# Antibody substitutions against an Alteromonadales orphan protein

The target is an orphan protein from Alteromonadales, possibly a single domain of it. An antibody Fv meets it at a site formed by the N-terminal strand and the helices that follow. All structures and binding effects here are computed, not measured.

Target sequence: MNLLVSEKCASELKKDNSKITLYEVSQLLQTLEPKTFKSRPDVKKVQDSEQEIYVLKYKSMRMFFTFSKDEDLVLMSTSYN

Starting design: VH: EVQLQESGAELMKPGASVKISCKATGYPVKYNAMEWIKQRPGHSLEWIGEILPVLDMIYYNEKVKGKVTFTADASSNTAYMQLSSLTSEDSAVYYCARNQWSKGYWGQGTTLTVSS VL: DIELTQSPATLSVTPGDSVSLSCRASQSVSNNLHWYQQKSHESPRLLIKYGSQSVSGIPSRFSGSGSGTDFTLSINSVETEDFGVYFCQQKETPQSTFGGGTKLDIK

The two are predicted to dock like this:
Amino acid sequence: MNLLVSEKCASELKKDNSKITLYEVSQLLQTLEPKTFKSRPDVKKVQDSEQEIYVLKYKSMRMFFTFSKDEDLVLMSTSYN
Amino acid sequence: EVQLQESGAELMKPGASVKISCKATGYPVKYNAMEWIKQRPGHSLEWIGEILPVLDMIYYNEKVKGKVTFTADASSNTAYMQLSSLTSEDSAVYYCARNQWSKGYWGQGTTLTVSS
Amino acid sequence: DIELTQSPATLSVTPGDSVSLSCRASQSVSNNLHWYQQKSHESPRLLIKYGSQSVSGIPSRFSGSGSGTDFTLSINSVETEDFGVYFCQQKETPQSTFGGGTKLDIK
């Protein structure tokens, strides 16, 4: 399983954030499993998307992701509130 | 089909530098965290650090800060660990490992001998 | 640094016995604790991830339990191929650490 992320999304993750470190993000992403992630209380399916897109909520961050056919983790975008 | 192939054994003098390679087949090193681990004969495993190239994430054990440098080359699909200012305390087997997510994969180990 | 204390240091058993190996952390590592086996003259291999999660290709006789500071690796009906050294590792902090190991010997 690979972490597939665009250069834009990777650069957004590397921005300095005193509340959430890059290490925390990397460890949290590593907890996502292709066979079990849907049952997590911190994971929700994005409604009305053409693709099966999910959001993982962690503190003030939302991480939008999916799993590819090869079970690679695709990190599509992140946002803060 | 995933394999980590490390470079061959090294015999070095104190004060020298060495660069150990870890070539991956079956997956791209750019998108996966890789750990480096030291094991002296008869001792436990010692974590040296971690690199995740896609995020430019690099962490070193504070005990080896300034001694160790990690790099990765996506075109050759190879990770590297450089050790500088070698002492007899650096004599050990060095492993590269991918323990992220699914299965654990470990290199065969590189034996480094530093002899005065 | 988070210290991991493994006990016992050596455990002598007969094939067919069931055993439990302990790993205790000096502070909470949540579930970010992983177990490895190293047989003589071999590289380590990952057995259990995140305290209790199975790893593909590892026999079902290996199981993990615990969270926070207190973790257990259980081996139901030890086989001759299981003898070797077992290590725990925490990755809760960017300063990861290994335990000292438990040697599983034939009695």

Numbering is sequential along each chain. Antibody residues are marked heavy or light, and unmarked residues belong to the target.

## Trial 1

Heavy asparagine 32 to isoleucine is paired with heavy tyrosine 59 to arginine. The asparagine hydrogen-bonds to Asn2, and the tyrosine lies against Tyr23. The variant ranks far below the starting design and cannot be placed reliably. Losing either the polar side chain or the ring could be responsible.

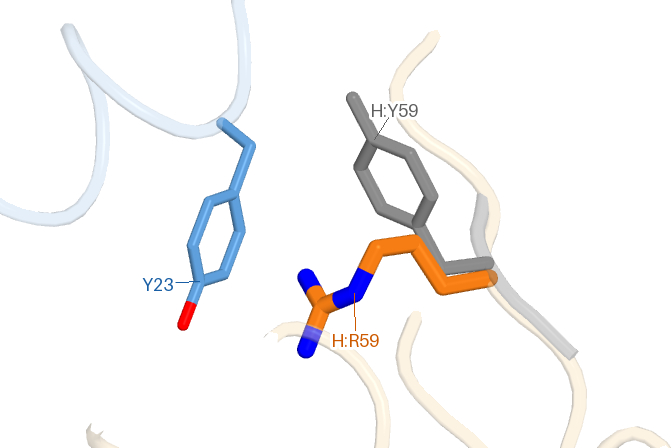
Heavy tyrosine 59 to arginine beside Tyr23, with the old side chain gray, the new one orange and the target blue. The close-ups each come from a single predicted structure, whose polar contacts are dashed; the discussion ignores those that don't recur across predictions.

## Trial 2

Light proline 94 to serine changes a CDR-L3 residue resting on Tyr23. This design is expected to be a stronger binder and becomes the running best. Serine keeps that contact, so the local packing does not explain the gain. Elsewhere, heavy Val54 reaches Leu3, and heavy Trp101 trades packing on Leu29 for a hydrogen bond to the Leu32 backbone.

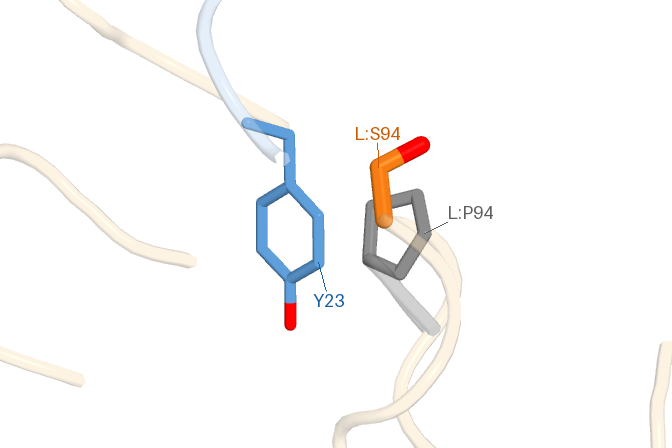
Light proline 94 to serine beside Tyr23.

## Trial 3

The substitutions are heavy tyrosine 31 to leucine, heavy leucine 55 to arginine, light asparagine 32 to histidine and light lysine 91 to methionine. Heavy Tyr31 covers Asn2 through Leu4, and heavy Leu55 contacts Leu3, Ala10 and Leu22. Light Asn32 hydrogen-bonds to Gln27, and the light Lys91 backbone to Tyr23.

The result is far inferior by the score, with no dependable pose. A charge on the hydrophobic patch is one plausible cause.

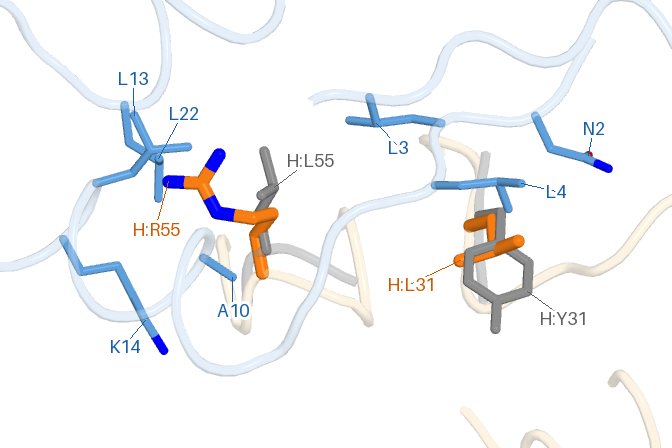
Heavy leucine 55 to arginine and tyrosine 31 to leucine, overlaid on the earlier pose near Asn2, Leu3, Leu4, Ala10 and Leu22.

## Trial 4

Light serine 94 to arginine is tested alone, next to Tyr23. A much weaker binder is expected. Arginine still touches the ring, leaving the drop unexplained by contacts, though its length or charge may fit poorly.

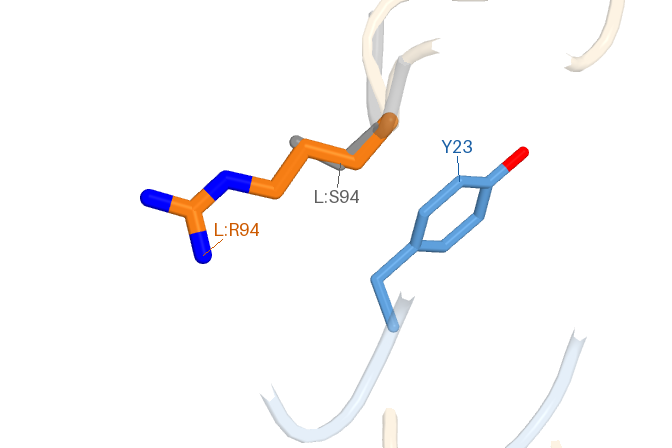
Light serine 94 to arginine beside Tyr23.

## Trial 5

Heavy tryptophan 101 to phenylalanine accompanies light lysine 91 to tyrosine. The tryptophan contacts Met1 and Gln30 and hydrogen-bonds to the Leu32 backbone, while the lysine's backbone bonds to Tyr23. The pair ranks far lower, and its placement is uncertain. Phenylalanine lacks the indole's breadth and NH donor, which may matter, but the new tyrosine could also interfere.

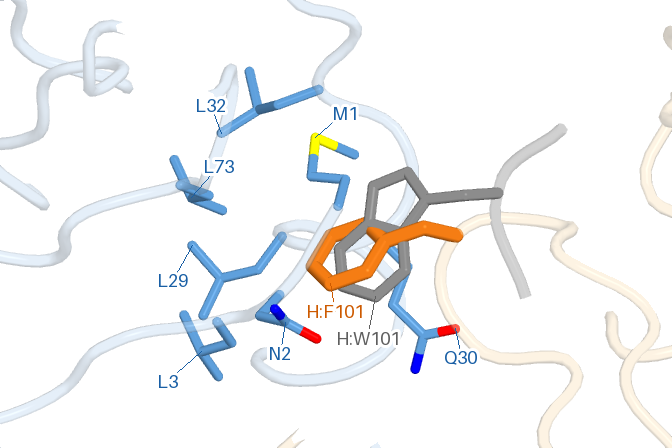
Heavy tryptophan 101 to phenylalanine near Met1, Leu29, Gln30 and Leu32.

## Trial 6

This trial combines heavy tyrosine 31 to asparagine, alanine 33 to asparagine and valine 54 to alanine with light serine 94 to leucine. The old residues respectively cover Asn2 through Leu4, graze Gln30, contact Leu3 and Val5, and meet Tyr23.

By the score, the combination is far inferior. Light Leu94 adds Ile20, but heavy Asn31 retains only Asn2, heavy Ala54 hardly reaches the target, and heavy Leu55 leaves Leu3 and Leu22. Thinner hydrophobic coverage probably contributes.

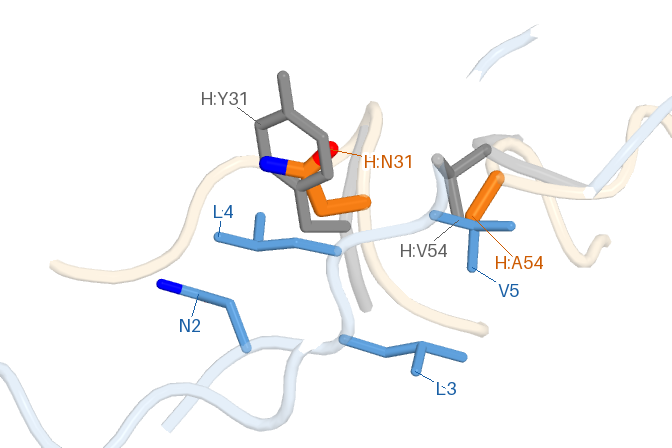
Heavy tyrosine 31 to asparagine and valine 54 to alanine along Asn2 through Val5.

## Trial 7

Heavy leucine 52 to phenylalanine comes with heavy serine 102 to glycine. The leucine only brushes Leu3 and Ser26, and the serine has no lasting contact. The design ranks higher, and both substitutions enter the running best.

Heavy Phe52 packs against Leu3, while heavy Leu55 shifts from Ala10 and Leu22 to Ser26. The ring may fill spare room, although glycine, still without stable contact, could help through loop shape.

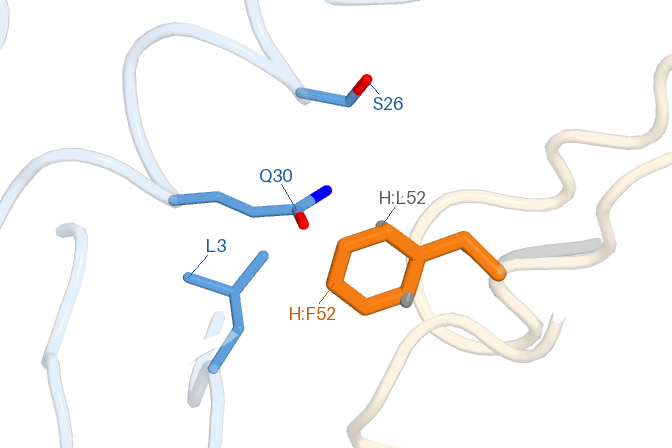
Heavy leucine 52 to phenylalanine near Leu3, Ser26 and Gln30.

## Trial 8

Heavy arginine 98 to tyrosine and light tyrosine 50 to aspartate replace residues that hydrogen-bond to the Met1 backbone and lean on Thr31, respectively. The variant is expected to be a weaker binder. Heavy Tyr98 merely skims Met1, and light Asp50 holds no contact. Either loss could account for the decline.

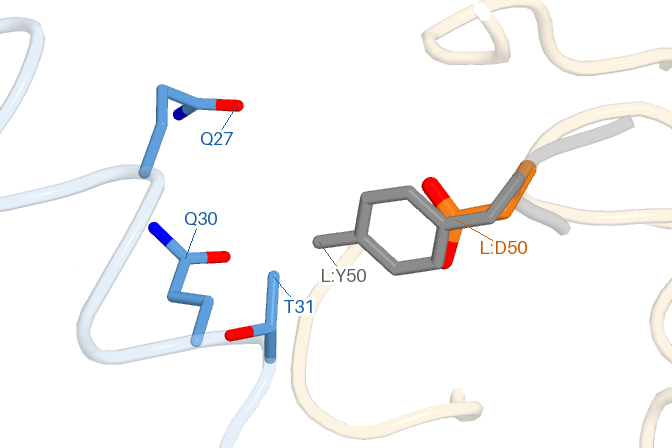
Light tyrosine 50 to aspartate near Gln27, Gln30 and Thr31.

## Trial 9

Heavy proline 28 to glycine is combined with light lysine 91 to arginine. The proline sits against Asn2, and the lysine's backbone bonds to Tyr23. The ranking is about level, so the running best stays. Glycine forms a backbone hydrogen bond to Asn2, and arginine keeps the bond to Tyr23, presumably because it needs no particular side-chain group.

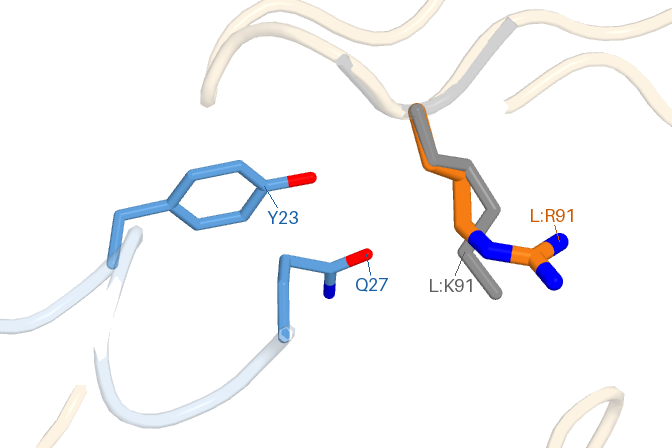
Light lysine 91 to arginine near Tyr23 and Gln27.

## Trial 10

Heavy proline 28 to glycine now appears alone, removing the ring beside Asn2. The score is essentially unchanged, and the substitution is not kept. The backbone bond to Asn2 forms again and may offset the lost packing. By comparison, light Arg91 in trial 9 looks roughly neutral too.

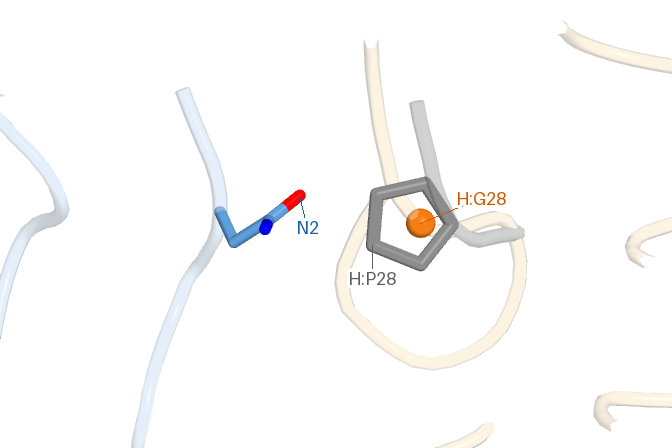
Heavy proline 28 to glycine beside Asn2.

## Trial 11

Light lysine 49 to asparagine alters a framework residue salt-bridged to Glu33, and light serine 94 to histidine alters a neighbor of Tyr23. The variant ranks about the same and is set aside. Histidine maintains its contact, but the salt bridge disappears, suggesting it contributes little unless histidine compensates.

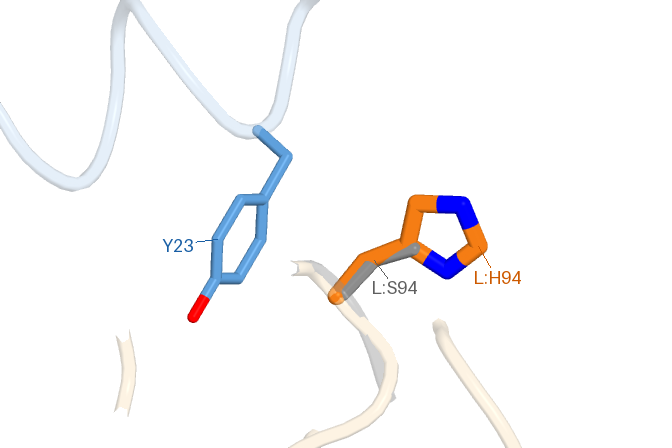
Light serine 94 to histidine beside Tyr23.

## Trial 12

Heavy phenylalanine 52 to leucine joins light lysine 91 to arginine, glutamate 92 to lysine and serine 94 to proline. The phenylalanine contacts Leu3. The light residues meet Tyr23 through a backbone bond, a glancing touch and packing, respectively.

This design is expected to be a far weaker binder. The Tyr23 contacts persist, but heavy Leu52 scarcely reaches Leu3, and heavy Val54 and heavy Leu55 lose it. Looser packing or the charge reversal at light 92 may contribute.

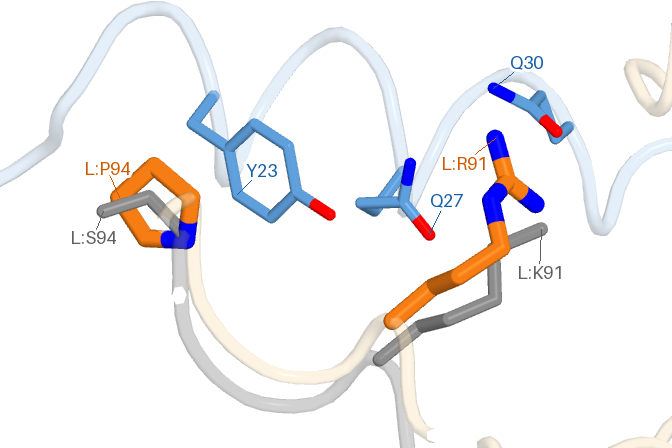
Light lysine 91 to arginine and serine 94 to proline near Tyr23, Gln27 and Gln30.

## Trial 13

Heavy tyrosine 27 to phenylalanine, glutamate 50 to aspartate and glutamine 100 to phenylalanine come with light asparagine 32 to aspartate. Heavy Tyr27 grazes Asn2, heavy Glu50 grazes Tyr23 and Gln30, heavy Gln100 lies on Gln30, and light Asn32 hydrogen-bonds to Gln27.

The set is inferior by the score. Heavy Phe100 retains Gln30, but light Asp32 loses the hydrogen bond, perhaps because aspartate lacks the amide donor. Its share of the decline is unresolved.

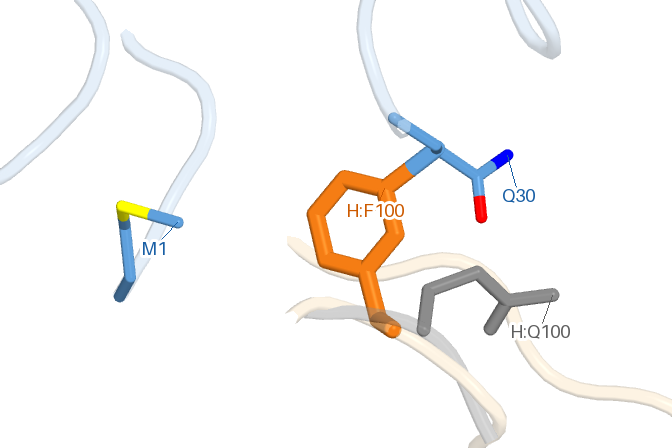
Heavy glutamine 100 to phenylalanine near Met1 and Gln30.

## Trial 14

The substitutions are heavy tyrosine 27 to isoleucine, proline 28 to glycine and alanine 33 to valine, plus light serine 94 to proline. Heavy Tyr27 brushes Asn2, heavy Pro28 rests on it, heavy Ala33 just reaches Gln30, and light Ser94 contacts Tyr23.

The design is superior by the score and becomes the running best with all four. Heavy Val33 now packs against Gln30 and heavy Phe52 against Ser26, while heavy Gly28 loses steady contact. Valine may close a gap, but no trial isolates it.

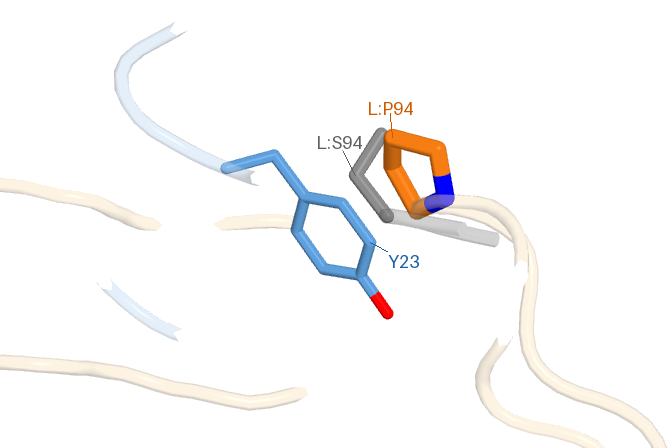
Light serine 94 to proline beside Tyr23.

## Trial 15

The heavy chain receives lysine 30 to histidine, tyrosine 31 to isoleucine, tyrosine 59 to glycine and asparagine 99 to histidine. These residues respectively salt-bridge to Glu7, cover Leu4 and Val5, lie against Tyr23, and skim Gln30.

The variant ranks much lower. The salt bridge and heavy 59's contact vanish, heavy Ile31 shifts to Asn2 and Leu3, and heavy Gln100 loses its packing on Gln30. These losses probably add up.

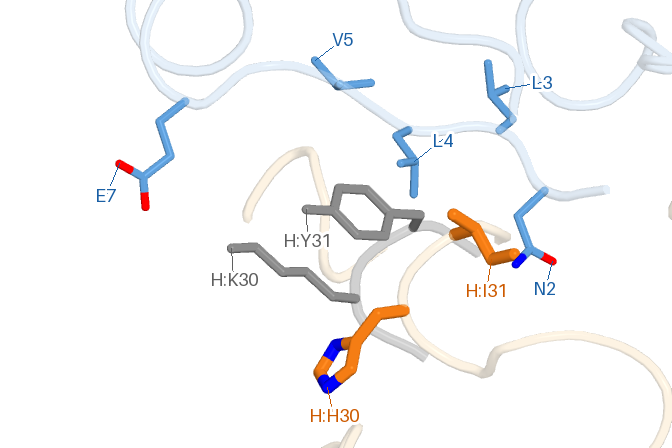
Heavy tyrosine 31 to isoleucine and lysine 30 to histidine near Asn2 through Val5 and Glu7.

## Trial 16

Heavy tyrosine 31 to valine is paired with light glutamate 92 to glutamine. The tyrosine covers Leu4 and Val5, whereas the glutamate only brushes Tyr23. Expect a much weaker binder. Glutamine keeps the faint contact, but valine holds none. The missing ring is the likelier cause, though the lost charge may also matter.

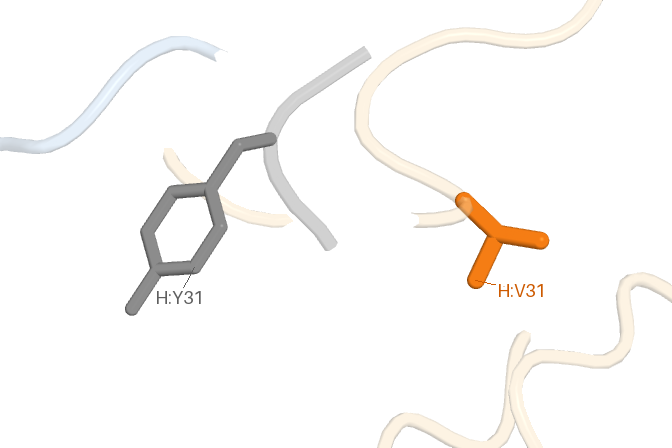
Heavy tyrosine 31 to valine, with the old binder overlaid on the new pose and no target residue near enough to draw.

## The final design

The overall best comes from trial 14. It ranks far above the start and has a confidently predicted interface. It carries heavy Ile27, Gly28, Val33, Phe52 and Gly102, with light 94 back at proline.

Final sequence: VH: EVQLQESGAELMKPGASVKISCKATGIGVKYNVMEWIKQRPGHSLEWIGEIFPVLDMIYYNEKVKGKVTFTADASSNTAYMQLSSLTSEDSAVYYCARNQWGKGYWGQGTTLTVSS VL: DIELTQSPATLSVTPGDSVSLSCRASQSVSNNLHWYQQKSHESPRLLIKYGSQSVSGIPSRFSGSGSGTDFTLSINSVETEDFGVYFCQQKETPQSTFGGGTKLDIK

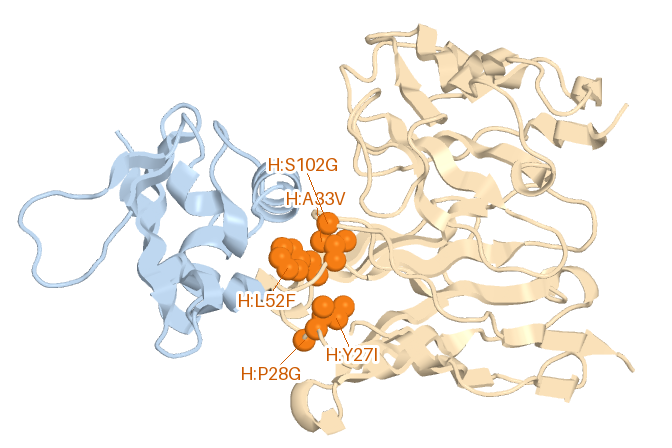
The final complex, with the target pale blue, the binder pale orange and side chains differing from the start as orange spheres.

## What the predictions favor

The predictions favor hydrophobic coverage of the strand and nearby helices: heavy Tyr31 on Leu4 and Val5, heavy Val54 on Val5, and heavy Leu55 on Ala10, Leu13 and Leu22. Heavy Phe52 covers Ser26 and Leu29, heavy Val33 meets Gln30, and heavy Trp101 spans Gln30 through Pro34. Heavy Met57, heavy Tyr59 and light Pro94 surround Tyr23, while light Tyr50 rests on Thr31.

The favored polar partners are an amide at light 32 for Gln27, a positive charge at heavy 30 for Glu7 and a negative one at heavy 56 for Lys14. The salt bridge to Glu33 appears dispensable.

Light 94 accommodates serine, proline or histidine, depending on context, but the predictions argue against arginine. They also discourage replacing the aromatics at heavy 31, 52, 59 and 101 or light 50, or charging heavy 55, although those substitutions are only tested alongside others.